User: The target is a Bacillota protein, the Zona occludens toxin N-terminal domain-containing protein.

Target sequence: MSKGYAISIYFGVPGSGKTTFAAYLAKRDLKKKKRVWSNVPITGTYQLDPQTDIGNYMICDGRVIIDEAGIEYNNRNFKNFSDKQNYFYKYHRHNQLDIDIFSQGYDDMDKKLRILAQKLYVVKKSLIPFFVVRKSIKKRVGINEVTKEIIDEYYFVPFSSKYIFAPTLWKMFNTYSRRELPQKDWSVW

Starting nanobody, numbered sequentially: QVQLQESGGGLVQAGGSLRLSCAASGNTSSIFYSGWYRQAPGKERELVAGIYRSGTIVYADSVKGRFTISRDNAKNTVYLQMNSLKPEDTAVYYCAVFVPDEDDEYEFYPYWGQGTQVTVSS

The two are predicted to dock like this:
């Protein structure tokens, strides 16, 4: 029986191994015969356009991988969800979906997504060559001792590191993957 | 489960040598990677040298040419030969191994030793 479905947010700078970790999540679920949608070009996943597909098409019984940078390049509306998109994220469990969102920074993340996410992670290159590490983080209430202001503090959860050996996943990015699209008899001038 | 025991640390004068040993016990046949790390007071832990099951070896730039990692598979032991020691090499040295998960072929678990102190005096 599958455990509960979750929205997870993964933070990491460019070059941190975010795409490698996204490939790991995809490959794990694909081996279990689950469907995976991604706006990152990962072998074996359905190509997702978050701007046009979320809230407009049935996406269920699987995993959705979203790189926030890809959304920002194509559309700035990720931070301002439509009603249909908001429903999709709020009720992802009704569709039996795990949703993984990859972002560069927590402070730049949409507040609605931060409230909806059940799991927060940092992805970075590990001290061990060829390994990517994912660490769990949690929010707690802190106090600035100088200003006495209440602030949000984030801390690493002990013993939460997951290490992934990256080279076994690299071919999922280097493998050309052709979509099944209709042929067209192109006219020449 | 894997247990690690480091040995060979101590006090040595600059220019001297030490050999660190890391003996592994338990389910050692699955070890994929073994490495040495060090942490000086007030600094973050850093890689010193590592060896993969394949035999591939990596070194930190700061120790290349002075330190040598090797292993003895019959004894399940990894060694760090440290030559031409400098005061900057003073730190607690940790052995670490990575073992693959039985069910998820892409996930690995680290096991760490307790550390051994190396002090290099001028």
């Amino acid at each position: 029986m599958s455990k509960g479905y979750a929205i997870s947010i993964y933070f990491g700078v460019p070059g941190s191994g975010k795409t490698t970790f996204a490939a790991y999540l995809a490959k794990r679920d694909l081996k279990k015969k689950k469907r995976v949608w991604s706006n990152v070009p990962i072998t074996g996943t359905y190509q997702l356009d978050p701007q046009t597909d979320i809230g407009n098409y049935m996406i269920c019984d699987g995993r959705v991988i979203i790189d926030e940078a890809g959304i920002e390049y194509n559309n700035r509306n990720f931070k301002n969800f439509s009603d249909k998109q908001n429903y999709f994220y709020k009720y992802h469990r009704h569709n039996q979906l795990d949703i993984d969102i990859f972002s560069q920074g927590y402070d730049d993340m949409d507040k609605k997504l931060r409230i909806l996410a059940q799991k927060l992670y940092v992805v970075k290159k590990s001290l061990i060559p060829f390994f990517v590490v994912r660490k769990s983080i949690k929010k707690r209430v802190g106090i600035n001792e100088v200003t006495k202001e209440i602030i949000d503090e984030y801390y690493f959860v002990p013993f939460s590191s997951k290490y992934i050996f990256a080279p076994t996943l690299w071919k999922m990015f280097n493998t050309y993957s052709r979509r099944e699209l209709p042929q067209k008899d192109w006219s020449v001038w | 489960q894997v247990q690690l025991q480091e040995s060979g640390g101590g006090l040595v004068q600059a220019g001297g040598s030490l050999r660190l040993s890391c003996a592994a016990s338990g389910n050692t046949s699955s070890i994929f990677y073994s490495g040495w790390y060090r942490q000086a007071p007030g600094k973050e832990r850093e890689l010193v040298a590592g060896i993969y099951r394949s035999g591939t070896i990596v070194y930190a730039d700061s120790v290349k040419g002075r330190f040598t990692i090797s292993r003895d598979n019959a004894k399940n032991t990894v060694y760090l030969q440290m030559n031409s020691l400098k005061p900057e090499d003073t730190a607690v040295y940790y052995c670490a191994v990575f073992v693959p998960d039985e069910d998820d072929e892409y996930e690995f678990y680290p096991y760490w030793g307790q550390g051994t102190q190396v002090t290099v005096s001028s």

Expert: The structures here are models, so every effect on binding is a prediction rather than a measurement.

User: What happens with the nanobody's tyrosine 52 to phenylalanine in CDR2 and glutamate 107 to arginine in CDR3?

Expert: Predicted binding is about the same, so the starting design remains the parent. Without a hydroxyl, Phe52 loses the hydrogen bond to the backbone of target Pro129, but its ring lies against Pro129 and Phe130. Arg107 replaces a salt bridge to target Lys162 with a nearby like charge. Both changes look costly, and the contacts leave it unclear why the pair is tolerated.

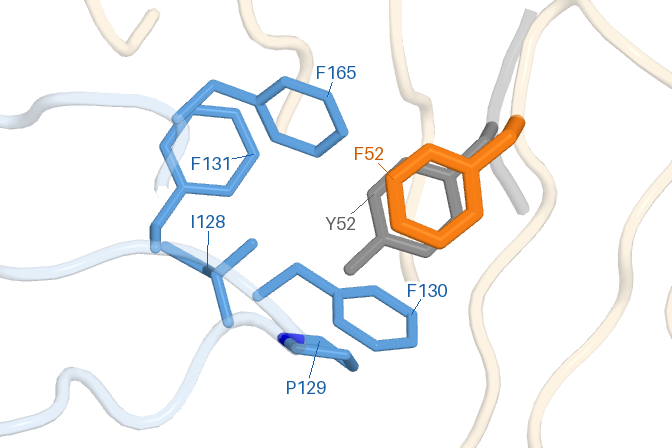
Tyrosine 52 to phenylalanine near target Pro129 and Phe130, with the old side chain gray, the new one orange and target residues blue. Each close-up shows one of several predicted models, with close polar atoms joined by dashes; some don't hold up in repeat predictions, and the text doesn't count them.

User: What about phenylalanine 32 to serine in CDR1, with tyrosine 106 to aspartate in CDR3?

Expert: The variant comes out level in the prediction and is not kept. Ser32 gives up the ring's contacts with target Phe131 and Phe165. Tyr106 lies against target Tyr24, Lys27, Thr168 and Leu169; aspartate lets go of Leu169 but forms a salt bridge with Lys27 and hydrogen bonds to Thr168 and, through its backbone, Phe165. Polar gains may offset lost packing, or neither ring may matter much.

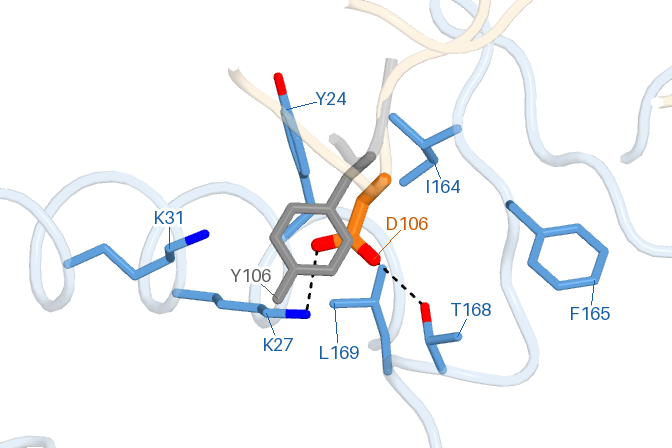
Tyrosine 106 to aspartate among target Tyr24, Lys27, Phe165 and Thr168.

User: How do tyrosine 33 to methionine in CDR1 and proline 110 to isoleucine in CDR3 fare?

Expert: Predicted binding is weaker, and the parent stays. There, Tyr33 rests on Ile128 in a target loop, and Pro110 on Tyr163 in a strand. The variant cannot be placed reliably on the target, so its contacts are unknown. Both replacements are hydrophobic, which suggests that this property alone is not enough for at least one of the sites.

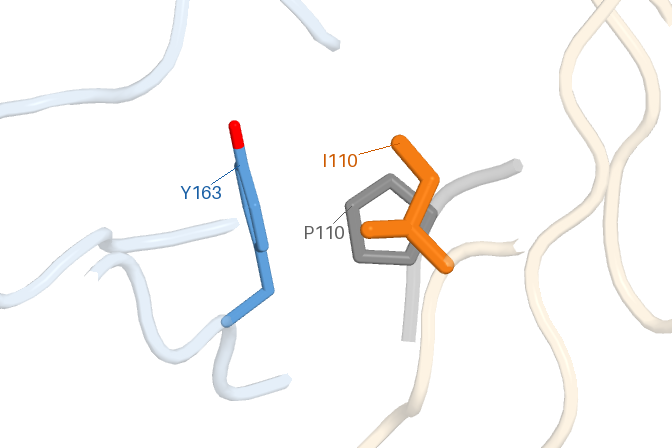
Proline 110 to isoleucine beside target Tyr163.

User: And phenylalanine 98 to leucine with tyrosine 106 to asparagine, both in CDR3?

Expert: This pair comes out ahead in the prediction and becomes the parent. Leu98 reaches the same hydrophobic cluster as phenylalanine, target Ile128, Phe131 and Tyr163, with less bulk. Asn106 trades much of tyrosine's packing for hydrogen bonds to target Lys27, Thr168 and the Phe165 backbone. Nearby, binder Glu105 gains a salt bridge to Lys27, and Glu107 a hydrogen bond to target Tyr24. Either mutation could supply the gain.

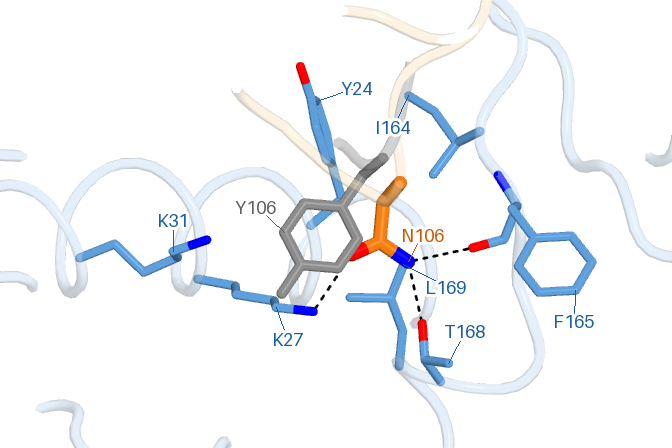
Tyrosine 106 to asparagine near target Lys27, Phe165, Thr168 and Leu169.

User: What follows from phenylalanine 32 to glycine and tyrosine 33 to asparagine in CDR1?

Expert: Predicted binding is much weaker, so both are dropped. The mutations remove the rings that touch target Phe131 and Ile128, and no dependable arrangement of the complex emerges. Since serine at 32 was tolerated in an earlier pair, the likelier problem is replacing Tyr33 with a small polar amide, a poor partner for isoleucine.

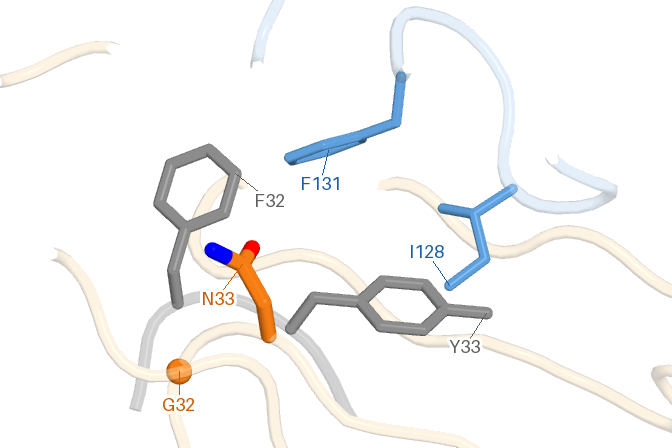
Phenylalanine 32 to glycine and tyrosine 33 to asparagine beside target Ile128 and Phe131.

User: Suppose CDR3 takes asparagine 106 to aspartate and proline 110 to aspartate?

Expert: Predicted binding is stronger, and both carry forward. Asp106 exchanges asparagine's hydrogen bonds for a salt bridge with target Lys27 and contact with Tyr24. Asp110 keeps proline's contact with target Tyr163 and adds a hydrogen bond to it. Binder Glu105 loses its bridge to Lys27, while Glu107 gains one to target Arg28. Added negative charge plausibly suits this basic surface, though the two contributions cannot be separated.

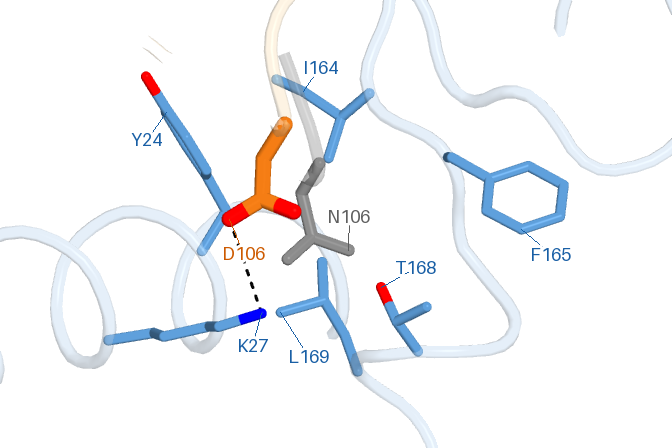
Asparagine 106 to aspartate near target Tyr24, Lys27 and Phe165.

User: What is the effect of tyrosine 52 to lysine in CDR2 and aspartate 104 to asparagine in CDR3?

Expert: The variant falls far behind in the prediction and is set aside. In the parent, Tyr52 touches target Phe130 and hydrogen bonds to the Pro129 backbone, while Asp104 hydrogen bonds to target Tyr24. The variant's position is too uncertain to show new contacts. Lysine may suit the hydrophobic loop poorly, and both mutations make the binder more positive against a basic site.

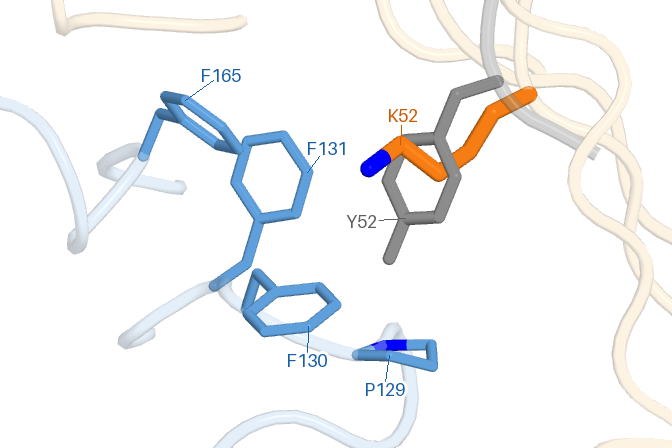
Tyrosine 52 to lysine near target Pro129, Phe130 and Phe131.

User: How about tyrosine 33 to phenylalanine in CDR1, with phenylalanine 108 to lysine in CDR3?

Expert: Binding is predicted to be far weaker, leaving the parent in place. Phe108 lies against target Phe131 and Tyr163 and makes a backbone hydrogen bond with Tyr163. Lysine would bring charge into that aromatic patch, a plausible cause. Phe33 keeps the ring that meets target Ile128, but with no trustworthy model of the complex, the missing hydroxyl may also matter.

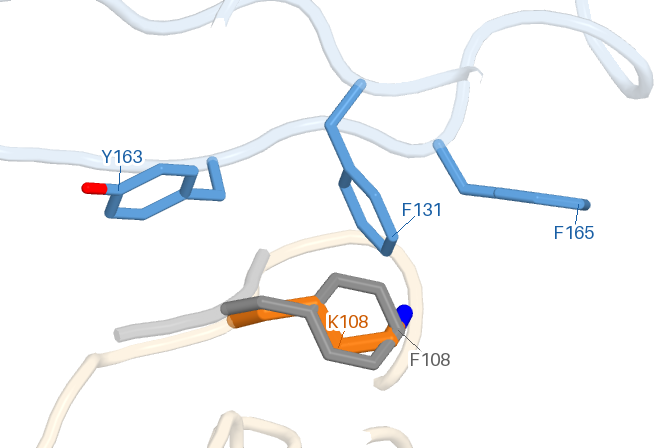
Phenylalanine 108 to lysine beside target Phe131, Tyr163 and Phe165.

User: What do phenylalanine 32 to glycine in CDR1 and glutamate 105 to glutamine in CDR3 do?

Expert: They come out ahead in the prediction and form the new parent. Gly32 gives up contact with target Phe131 and Phe165, Gln105 loses the salt bridge to target Lys31, and neither settles against the target. Binder Tyr52 now reaches Phe131, perhaps using the vacated space, but the contacts do not fully explain the gain. Glycine's acceptance here adds to the suspicion that Asn33 caused the earlier drop.

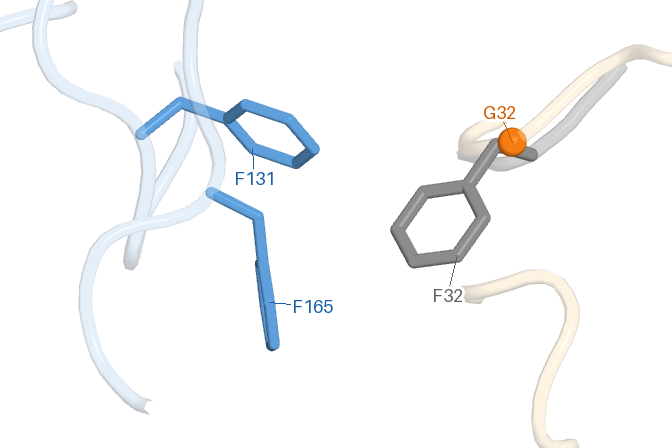
Phenylalanine 32 to glycine near target Phe131 and Phe165.

User: And tyrosine 52 to isoleucine in CDR2, together with leucine 98 to serine in CDR3?

Expert: Predicted binding is much weaker, and neither is retained. The parent's Tyr52 spans target Pro129, Phe130 and Phe131, while Leu98 sits against Ile128, Phe131 and Tyr163. No reliable placement is found for the variant. Isoleucine lacks a broad ring and serine is small and polar, so the pair probably strips packing from both sides of Phe131.

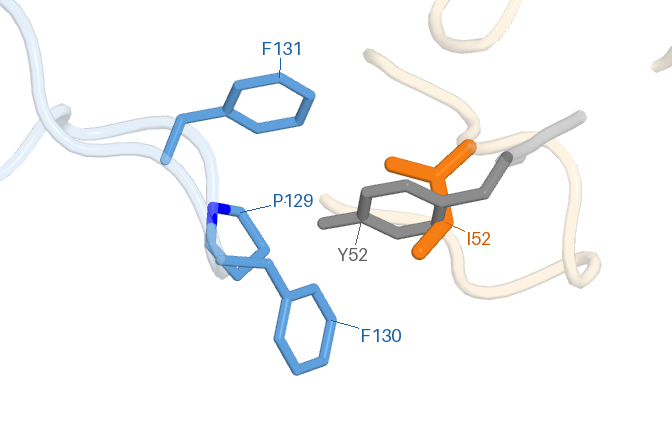
Tyrosine 52 to isoleucine beside target Pro129, Phe130 and Phe131.

User: What happens with tyrosine 33 to proline in CDR1 and tyrosine 52 to tryptophan in CDR2?

Expert: This variant lands far behind in the prediction, so the parent holds. Pro33 touches target Phe131 instead of Ile128. Trp52 still meets target Pro129 and Phe130 but loses Phe131 and the hydrogen bond to the Pro129 backbone. The binder's framework Tyr37 also loses its hydrogen bond to the backbone of target Leu127. Together these changes suggest a disturbed fit along the whole target loop.

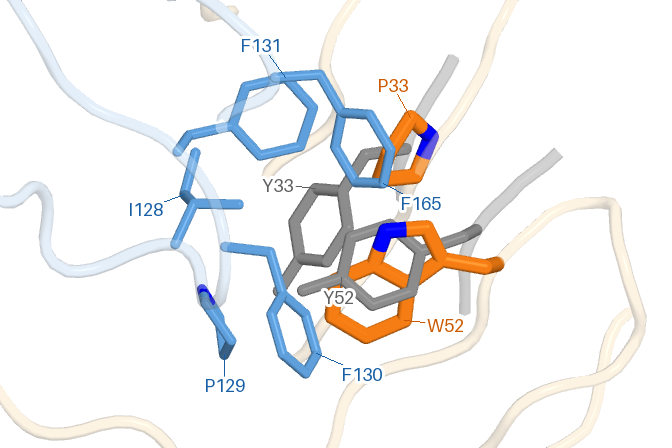
Tyrosine 33 to proline and tyrosine 52 to tryptophan around target Ile128, Pro129, Phe130 and Phe131.

User: What about glutamate 107 to leucine and phenylalanine 108 to tyrosine in CDR3?

Expert: Predicted binding is essentially unchanged, and the parent stays. Tyr108 preserves phenylalanine's contacts with target Phe131 and Tyr163, including the backbone hydrogen bond. Leu107 keeps contact with target Lys162 but forfeits glutamate's salt bridges to Arg28 and Lys162 and its hydrogen bond to Tyr24. As with the earlier arginine, a negative charge at 107 appears dispensable.

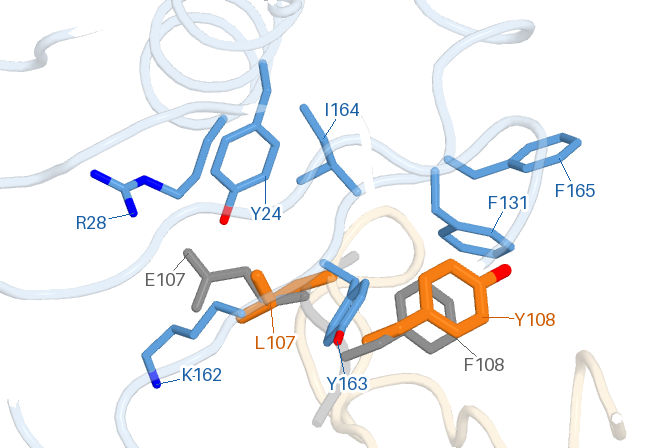
Glutamate 107 to leucine and phenylalanine 108 to tyrosine near target Tyr24, Phe131, Lys162 and Tyr163.

User: How do valine 58 to leucine in CDR2 and leucine 98 to tyrosine in CDR3 fare?

Expert: They put the variant well behind in the prediction and are discarded. Val58 only grazes target Pro129, whereas Leu98 nestles against Ile128, Phe131 and Tyr163. The modeled complex is too uncertain to read. Phenylalanine fits at 98 in the starting design, so tyrosine's hydroxyl may be more troublesome than its ring, although Leu58 could also be responsible.

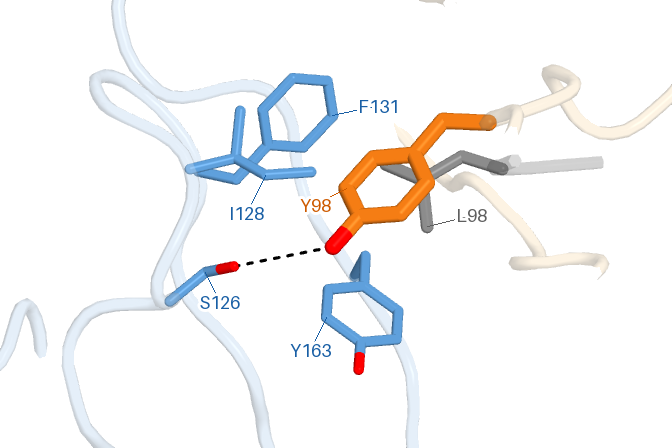
Leucine 98 to tyrosine among target Ile128, Phe131 and Tyr163.

User: And glutamate 107 to leucine with tyrosine 109 to glutamine, both in CDR3?

Expert: Predicted binding is stronger, making this the parent. Tyr109 only brushes target Ser161 and Lys162, but Gln109 hydrogen bonds to Lys162. Leu107 sheds glutamate's polar contacts and lies against target Tyr24 and Lys162, while binder Asp101 takes over a salt bridge to that lysine. Binder Tyr52 also reaches target Phe165. Leu107 brought no gain alongside Tyr108, which hints at a role for Gln109 without isolating it.

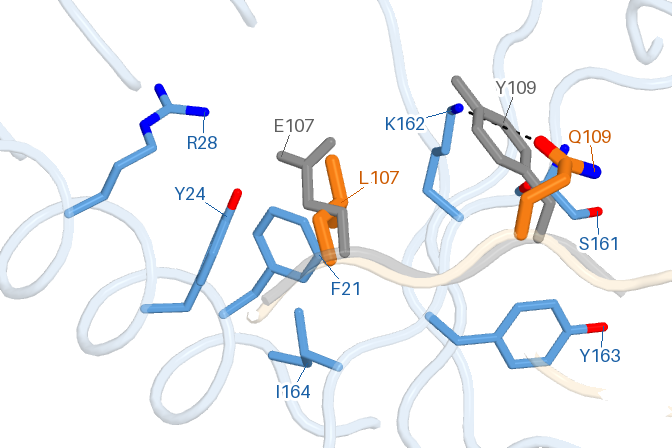
Glutamate 107 to leucine and tyrosine 109 to glutamine near target Tyr24, Arg28, Ser161 and Lys162.

User: What comes of aspartate 104 to phenylalanine and aspartate 106 to glutamine in CDR3?

Expert: The variant comes out behind in the prediction and is not kept. Phe104 leans on target Arg28 and abandons the hydrogen bond to Tyr24. Gln106 still touches Tyr24 but loses the salt bridge that Asp106 now makes with target Lys31. Binder Leu107 shifts from target Lys162 toward Phe21 and Ile164. The new packing apparently cannot replace the acidic side chains along this basic helix.

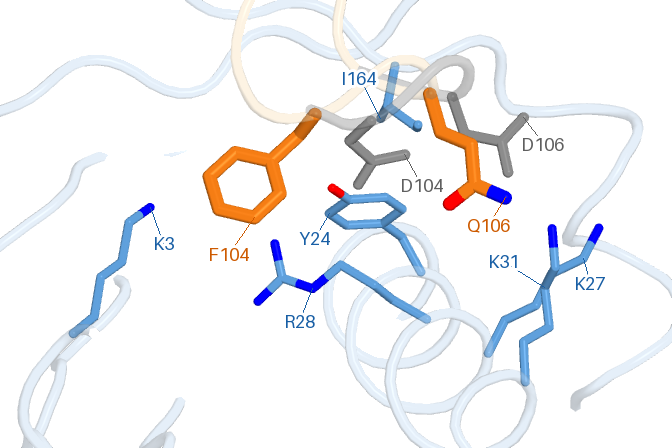
Aspartate 104 to phenylalanine and aspartate 106 to glutamine near target Tyr24, Arg28 and Lys31.

User: How about aspartate 104 to serine and phenylalanine 108 to valine in CDR3?

Expert: Predicted binding is far weaker, so the parent stands. Ser104 keeps the hydrogen bond to target Tyr24 but no longer packs against it. Val108 retains contact with target Phe131 and Tyr163, including the backbone bond, though it offers less surface. Binder Asp106 loses its bridge to target Lys31, and binder Tyr52 loses target Phe165. Smaller side chains and the lost charge may loosen the fit.

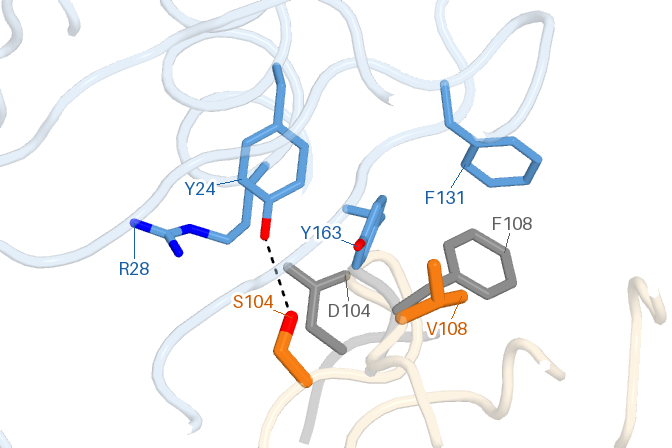
Aspartate 104 to serine and phenylalanine 108 to valine near target Tyr24, Phe131 and Tyr163.

User: Which design is best overall, and what does this target want?

Expert: The current parent is best, with much stronger predicted binding than the start and a confidently modeled interface. It carries the new residues Gly32, Leu98, Gln105, Asp106, Leu107, Gln109 and Asp110.

Final sequence: QVQLQESGGGLVQAGGSLRLSCAASGNTSSIGYSGWYRQAPGKERELVAGIYRSGTIVYADSVKGRFTISRDNAKNTVYLQMNSLKPEDTAVYYCAVLVPDEDDQDLFQDYWGQGTQVTVSS

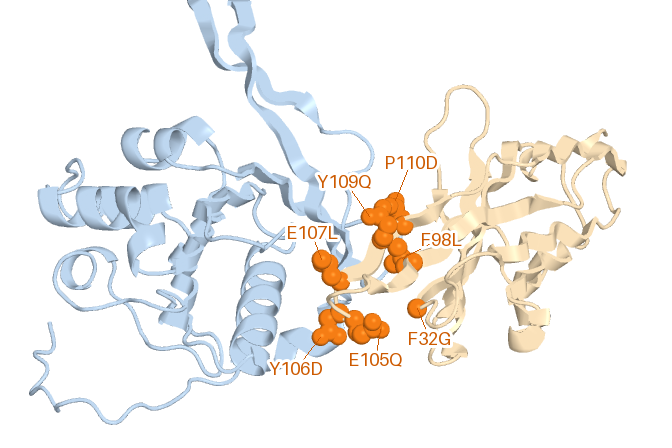
The final complex, with the target pale blue, the binder pale orange and side chains that differ from the start as orange spheres.

The predictions favor hydrophobic and aromatic cover over the target's Leu127 to Phe131 stretch and Tyr163. On the binder, that means Tyr33 against Ile128, framework Tyr37 and Leu47 along the loop, a nonpolar residue such as leucine at 98, and tyrosine or phenylalanine at 52 and 108. Position 32 needs no ring.

Around that core, they favor acidic and polar partners: binder Asp104 and Asp106 at the helix bearing target Tyr24 and Lys31, Asp101 and Gln109 at target Lys162, and Asp110 at target Tyr163. Binder positions 105 and 107 can do without charge.

Because mutations come in pairs, individual effects remain inferences. Still, the predictions disfavor replacing binder Tyr33 or Asp104, putting lysine or a branched aliphatic residue at 52 or 108, enlarging 52 to tryptophan, and placing a hydroxyl at 98.